The target is the formate hydrogenlyase regulatory protein HycA from Enterobacterales.

Target sequence: MNLSELTEKANFIAGQQRVLRTHWNHYGNSLIQAITLSKASLHLTPTSGIDDGLAFWLFDHFLIRVTPEQAFNGHIFNYTVEARDEQTRVLIGRARLKDDGMLDDSININEREAVLNHFLNLISGIYTAIFQATTRGESLTLATLAQQHAAA

Starting binder sequence: SMLKAMKQGIKILEILDKRGKWKGLKEFTDALKEQYKTADEKKAKDLLDTLKQYLKFNPDLKEEFEEEFRKS

Here is the predicted structure of the unmutated complex.
């Protein structure tokens, strides 16, 4: 492989990495805007304390995070939940981003309402678990959330 | 403090206004401005966190904010 051929490959790789970064940035813009504009009281509060990905406090107790996978050229967003004073993260979902900006083959990441609906669908089990614990007067732990999510 | 959170948030909103000709961005910016009008200290801090998280996904806006903050 000569220098010219290597340079062409390097430029293609760099371009694809810029495309993925651009799509991730657009996803973040869409989701933050949609949550901010929603008239529904979702009890999701964006937080700026996370260096990688997106983070939202749910009912001031659960931390919902969306993070790109660590792999080079990764196309997966990981959705996780944490709780205050607990040190574990529970995976609650994954979504696959295509190079054309489509998430899970159906969601255009530039369409705020579609992005929000997809996100709420992924985390809806957490709202259900919180609702059930609240109506029963029971505490809810991250371990219980993990078991309920795995059984779904 | 409330005063610091409002000053930083307003500065970010001024930068967004310069870019607010795009349909969705202006709607978002105007919604945040309205929320600041009646914000208590907790709400003002939450709004600033929203804006700071938004800057993470807009590096050119983040650079502009950091430059304007350095000048002040």
């Amino acid at each position: 492989m000569n220098l010219s051929e290597l340079t062409e490959k390097a430029n293609f790789i760099a371009g694809q990495q810029r495309v993925l970064r651009t799509h991730w940035n657009h996803y973040g813009n869409s989701l933050i805007q949609a949550i901010t504009l929603s008239k529904a009281s979702l009890h999701l509060t964006p937080t700026s304390g996370i260096d990688d990905g997106l983070a939202f406090w749910l009912f001031d107790h659960f931390l919902i995070r969306v993070t790109p996978e660590q792999a080079f050229n990764g196309h997966i967003f990981n959705y996780t939940v944490e709780a205050r004073d607990e040190q574990t993260r529970v995976l609650i979902g994954r979504a696959r981003l295509k190079d054309d900006g489509m998430l899970d083959d159906s969601i255009n990441i530039n369409e705020r309402e579609a992005v929000l609906n997809h996100f709420l669908n992924l985390i809806s089990g957490i709202y259900t678990a919180i609702f059930q614990a609240t109506t029963r007067g029971e505490s809810l732990t991250l371990a219980t959330l993990a078991q309920q999510h795995a059984a779904a | 403090s409330m005063l610091k959170a409002m000053k930083q948030g307003i500065k970010i909103l001024e930068i967004l206004d310069k870019r607010g000709k795009w349909k969705g961005l202006k709607e978002f910016t105007d919604a945040l401005k309205e929320q600041y009008k009646t914000a208590d200290e907790k709400k003002a801090k939450d709004l600033l966190d929203t804006l700071k998280q938004y800057l993470k996904f807009n590096p050119d806006l983040k650079e502009e904010f950091e430059e304007e903050f350095r000048k002040s």

All structures, and the effects of all substitutions, are computational predictions rather than measurements.

## Trial 1: binder Q35

Once Q to A at position 35 is introduced, the predicted interaction with the target weakens relative to the starting design, which serves as the reference. In the binder's second helix, Q35 only grazes target T36, and alanine makes no lasting contact. Binder F28 also loses target I32 and Q33, and the backbone of binder G24 loses its hydrogen bond to target R112, so the cost may be indirect.

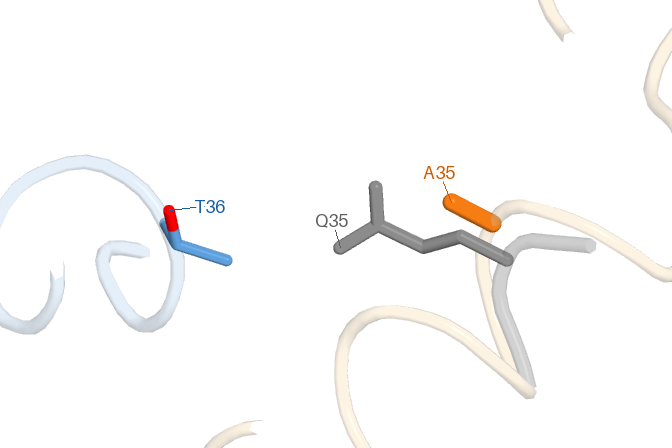
Q to A at position 35 beside target T36, with the old side chain in gray, the new one in orange and target residues in blue. These views use one predicted model apiece and draw its polar contacts as dashes; the text follows the consensus of the predictions, so the two can differ.

## Trial 2: binder F28

Swapped into the reference, F to Y at position 28 is predicted to impair binding. The phenylalanine, also in the second helix, rests against I32, Q33 and T36 of a target helix. Tyrosine gives up I32 for L37, and the bond from binder G24 to target R112 disappears. The added hydroxyl may sit poorly against this partly nonpolar surface.

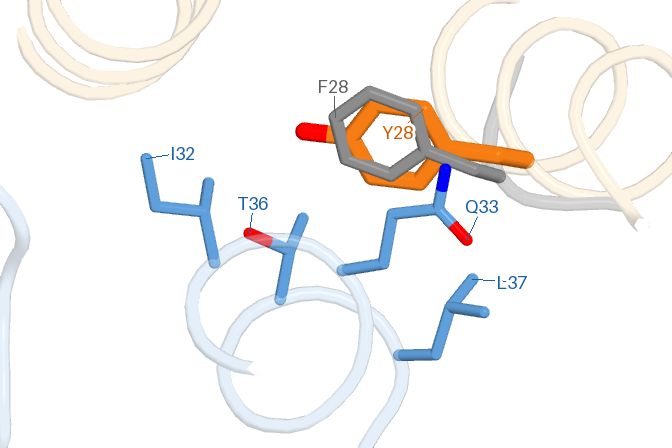
F to Y at position 28, with target I32, Q33, T36 and L37.

## Trial 3: binder F28

Versus the reference, the variant with F to L at position 28 is probably the weaker binder. Leucine retains target T36 but loses I32 and Q33, and binder G24 again releases target R112. Hydrophobicity alone seems insufficient here, perhaps because a short, branched side chain cannot span the patch.

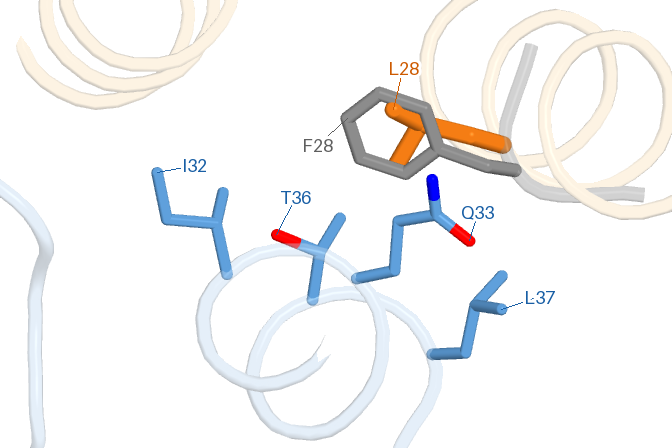
F to L at position 28, with target I32, Q33, T36 and L37.

## Trial 4: binder K52

With K to M at position 52, the binder's hold on the target is expected to tighten. Lysine, in the third helix, lies against S48 in a target loop, which the uncharged methionine merely brushes, so local contact does not explain the gain. Elsewhere, binder Q35 and Q53 gain hydrogen bonds to the target backbone at T36 and T47, respectively, and binder Y54 gains one to target N29, although binder G24 and F28 lose contacts. This variant becomes the reference.

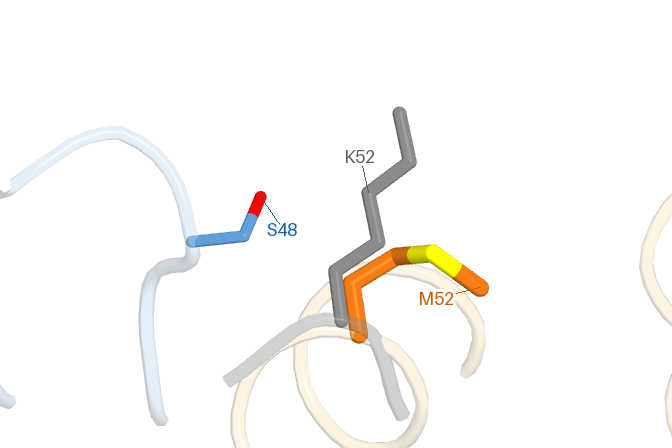
K to M at position 52, with target S48.

## Trial 5: binder Q53

Once Q to L at position 53 is introduced, the modelled interaction strengthens. Glutamine reaches from the third helix to target I32, P46, T47 and L54, and hydrogen bonds to the backbone of T47 and A55. Leucine forfeits those bonds but keeps the packing and adds target S48, while the backbone of binder K23 gains a hydrogen bond to target Q33. A nonpolar side chain plausibly suits this largely hydrophobic site better than an amide. The new reference carries M52 and L53.

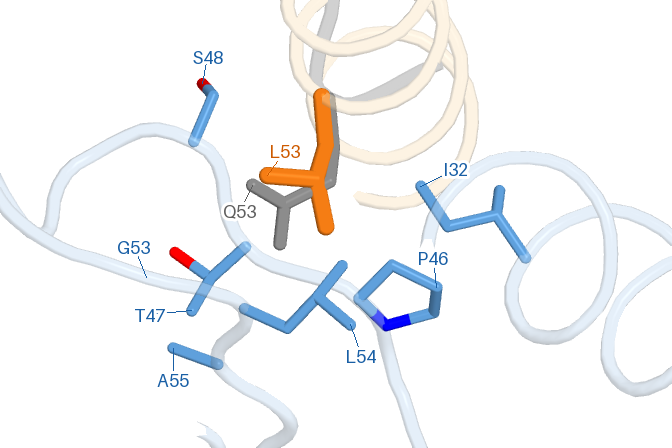
Q to L at position 53, with target I32, P46, T47 and L54 among the surrounding residues.

## Trial 6: binder D46

In the reference, D to N at position 46 leaves predicted binding essentially unaltered. Both side chains rest on T45 in a target strand, suggesting that this third-helix contact does not need a negative charge. The reference keeps D46.

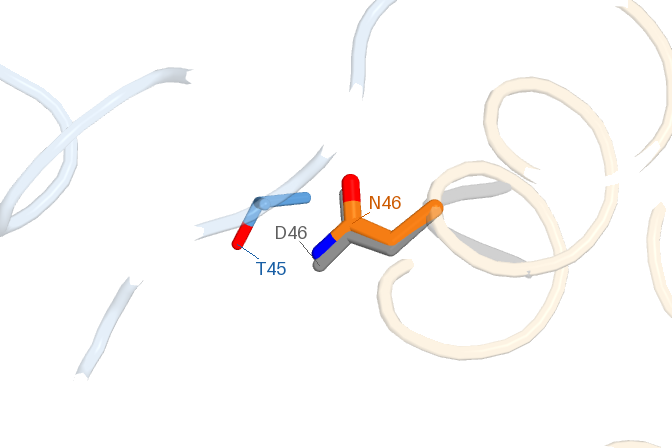
D to N at position 46, with target T45.

## Trial 7: binder M52

Versus the reference, the variant with M to K at position 52 is probably the weaker binder. Both residues only skim target S48. With lysine restored, binder G24 and F28 regain target R112 and I32, but binder K23, A31 and L53 lose target Q33, L37 and T47, respectively. The preference for methionine thus persists alongside L53, possibly through a change in how the binder sits.

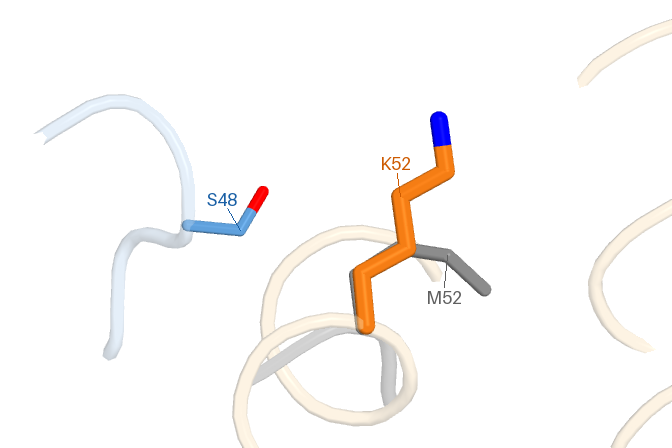
M to K at position 52, with target S48.

## Trial 8: binder F57

With F to L at position 57, the binder's hold is expected to loosen sharply. Near the end of the third helix, phenylalanine covers target W24, N25, G28 and L54, where the glycine's lack of a side chain leaves room for close approach. Leucine keeps only G28 and L54, and binder Y54 loses target I32. Uncovering W24 and N25 may account for much of the loss.

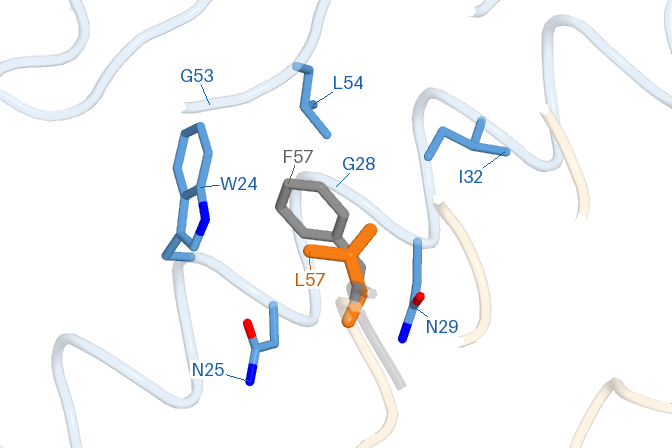
F to L at position 57, with target W24, N25, G28 and L54 among the surrounding residues.

## Trial 9: binder F57

Once F to I at position 57 is introduced, the predicted interaction persists at about the same strength. Isoleucine loses target L54 but, unlike leucine, stays against W24, N25 and G28. Covering this stretch of target helix therefore appears to matter more than having an aromatic ring. The reference keeps F57.

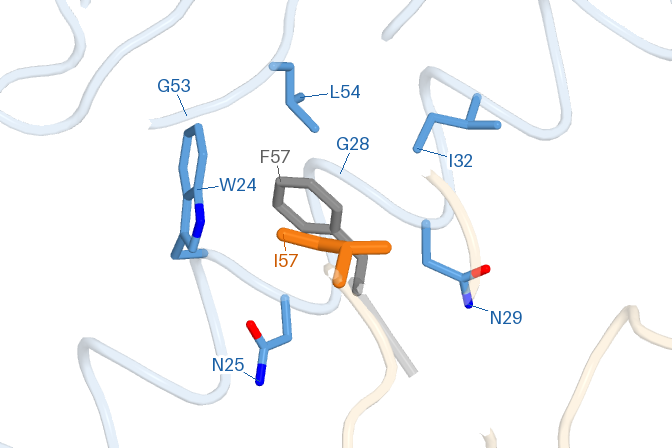
F to I at position 57, with target W24, N25, G28 and L54 among the surrounding residues.

## Trial 10: binder Y36

Swapped into the reference, Y to L at position 36 makes little difference to computed binding. Neither side chain at this second-helix position engages the target consistently, which may explain the tolerance. Binder A31 loses target L37 without evident cost, and Y36 is retained.

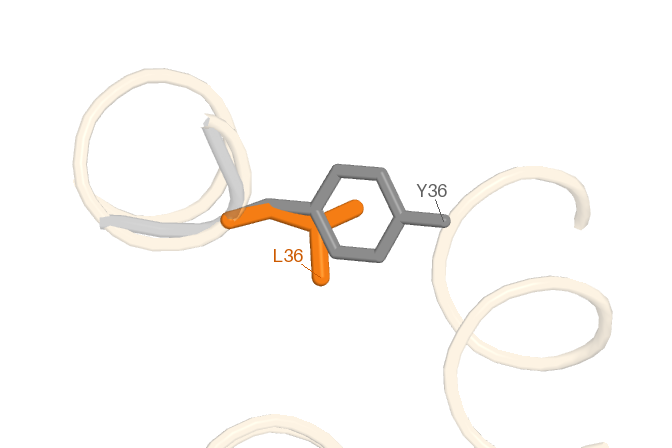
Y to L at position 36, with no target residue near enough to be drawn.

## Trial 11: binder K42

Versus the reference, the variant with K to R at position 42 is probably an equally good binder. Lysine, early in the third helix, has no persistent partner, whereas arginine forms a salt bridge with target D60. Such a pair may gain little over leaving both charges hydrated, and binder L53 also loses target T47. The reference keeps K42.

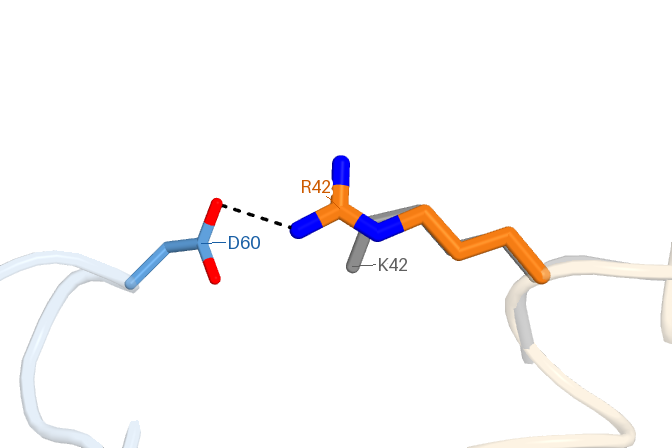
K to R at position 42, with target D60.

## Trial 12: binder M52

With M to Y at position 52, the predicted hold on the target loosens. Like methionine, tyrosine makes only glancing contact with target S48, so the cause is unclear. Much as with lysine, binder G24 and F28 regain contacts while K23 and A31 lose theirs, and here binder Q35 also loses its bond to target T36. Simply lacking a charge does not seem to be enough.

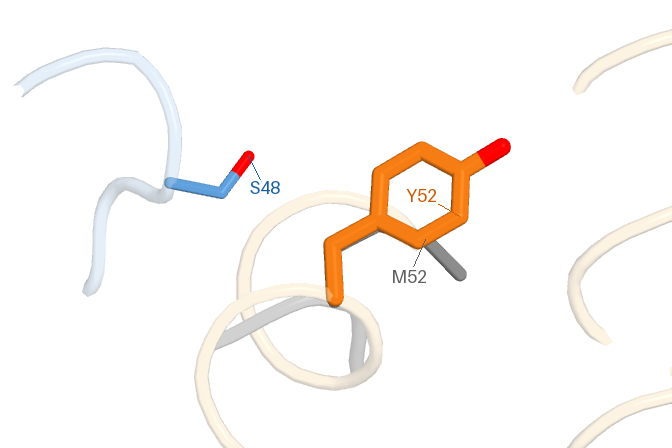
M to Y at position 52, with target S48.

## Trial 13: binder F28

Once F to R at position 28 is introduced, the predicted interaction weakens greatly. Phenylalanine lies against target Q33 and T36 in the reference, but the arginine variant cannot be placed reliably on the target, so its contacts are unknown. Partly burying a charge near target I32 and L37 would plausibly be costly.

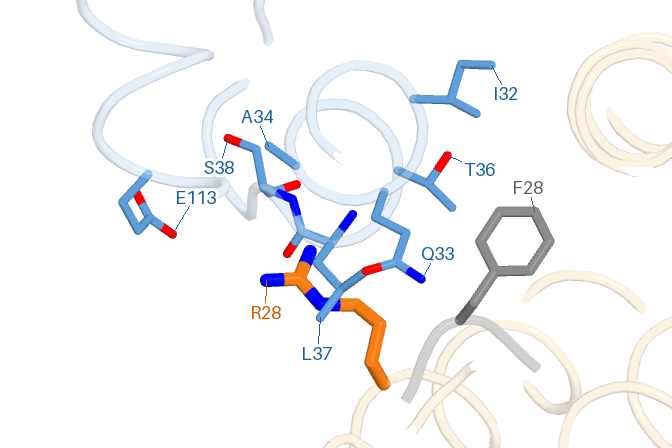
F to R at position 28, with the variant laid onto the reference pose near target I32, Q33, T36 and L37.

## Trial 14: binder L53

Swapped into the reference, L to F at position 53 is predicted to impair binding severely. The ring keeps leucine's partners, target I32, P46, T47, S48 and L54, and adds A55. However, binder D49 loses both its packing against target T47 and its hydrogen bond to S48. The extra bulk may wedge the third helix away from this loop.

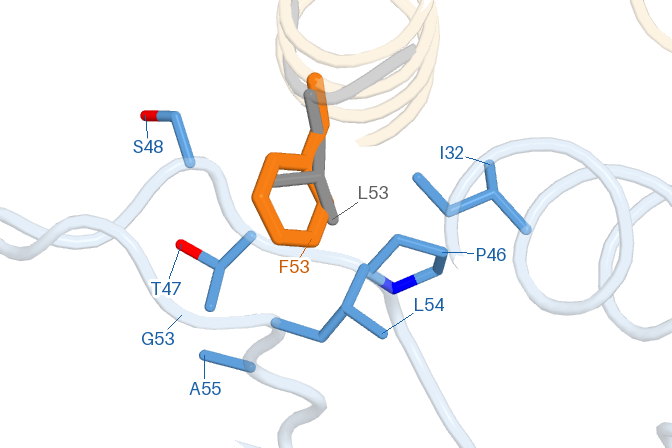
L to F at position 53, with target I32, T47, S48 and A55 among the surrounding residues.

## Trial 15: binder L53

Versus the reference, the variant with L to G at position 53 is probably the weaker binder. Glycine loses target P46 and L54 and retains only faint contact with I32, T47 and S48. It likely leaves the hydrophobic site unfilled, and may also destabilize the binder's helix.

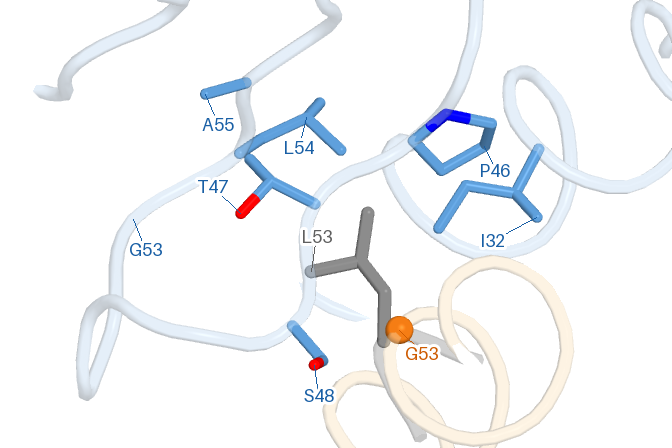
L to G at position 53, with target I32, P46, T47 and L54 among the surrounding residues.

## Trial 16: binder A31

With A to L at position 31, the binder's hold is expected to loosen drastically. Alanine, in the second helix, sits against target T36 and L37, whereas the leucine variant yields no trustworthy bound arrangement. The helices may approach too closely here to admit a large side chain.

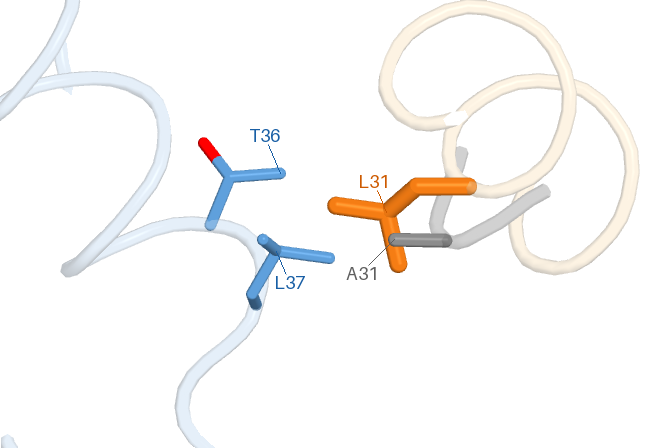
A to L at position 31, with target T36 and L37.

## Trial 17: binder L53

Once L to M at position 53 is introduced, the modelled interaction weakens. Methionine keeps target I32 and L54 but loses P46, T47 and S48. Although the two residues are similar in size and both nonpolar, leucine's branched tip seems better able to meet both sides of the site.

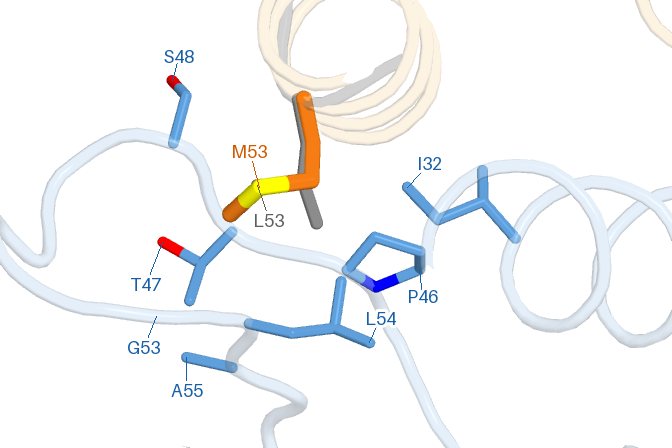
L to M at position 53, with target I32, P46, T47, S48 and L54 among the surrounding residues.

## Trial 18: binder F28

Swapped into the reference, F to M at position 28 boosts predicted binding. Methionine touches target Q33 and T36, as phenylalanine does, while binder K23, A31 and L53 lose contacts, so the gain has no clear source in the contact pattern. A flexible, unbranched and uncharged chain may adapt to this surface better than the other residues tried. The reference now carries M28, M52 and L53.

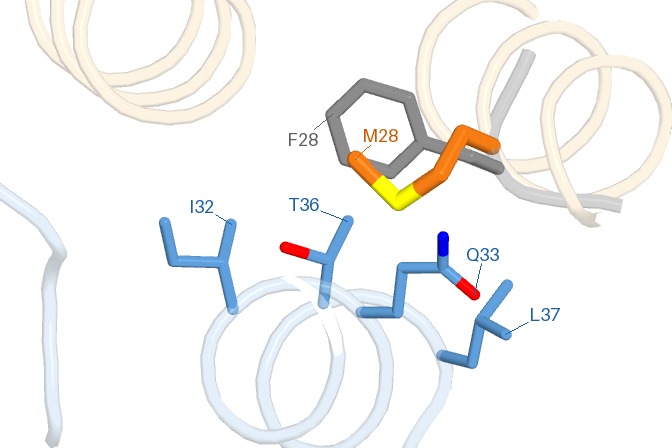
F to M at position 28, with target I32, Q33, T36 and L37.

## Trial 19: binder T50

Versus the reference, the variant with T to F at position 50 is probably a much weaker binder. Threonine, in the third helix, rests on target P46, but with phenylalanine no dependable model of the complex emerges. The ring may be too large for the space between P46 and the nearby target helix. T50 is retained.

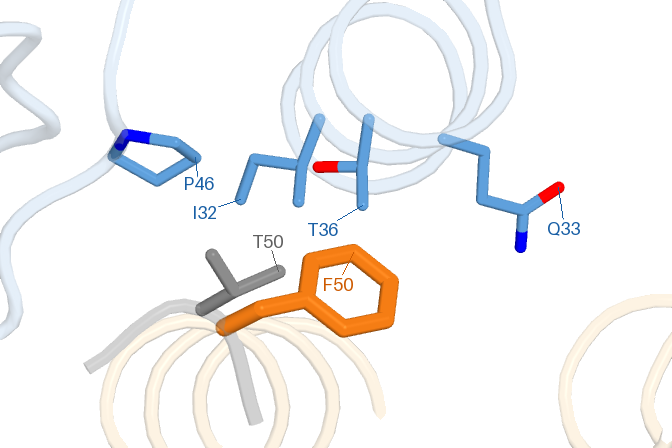
T to F at position 50, with target I32, Q33, T36 and P46.

## What the predictions favor

The best design combines F to M at position 28, K to M at position 52 and Q to L at position 53. Its interface is modelled with confidence, and it is predicted to bind far better than the starting design.

Final binder sequence: SMLKAMKQGIKILEILDKRGKWKGLKEMTDALKEQYKTADEKKAKDLLDTLMLYLKFNPDLKEEFEEEFRKS

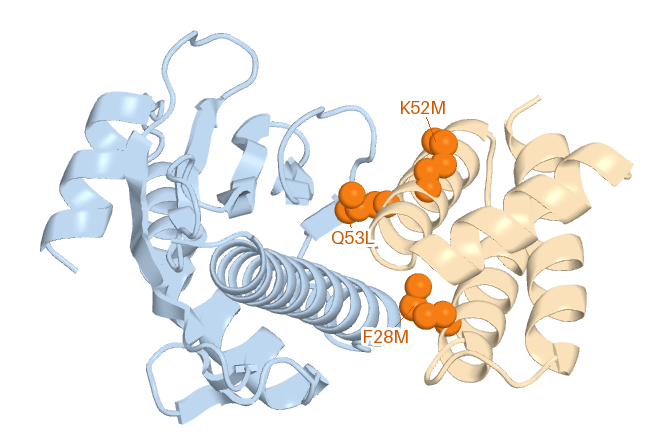
The final complex, with the target in pale blue, the binder in pale orange and the side chains that differ from the start as orange spheres.

The predictions favor nonpolar side chains of closely matched shape at the center of the interface. Binder position 53 prefers leucine, between target I32, P46 and L54. Position 57 takes phenylalanine or isoleucine, both of which cover target W24, N25 and G28. Position 28 does best with methionine against target Q33 and T36. Methionine is also preferred at position 52, and glutamine over alanine at position 35, for less clear reasons.

Around this center, the final model has salt bridges from binder E27 and K42 to target R112 and D60, and hydrogen bonds from binder D49 and N58 to target S48 and N29. The conservative substitutions at positions 42 and 46 make little predicted difference. The changes most to avoid are added bulk at binder positions 31, 50 and 53, arginine at position 28 and leucine at position 57.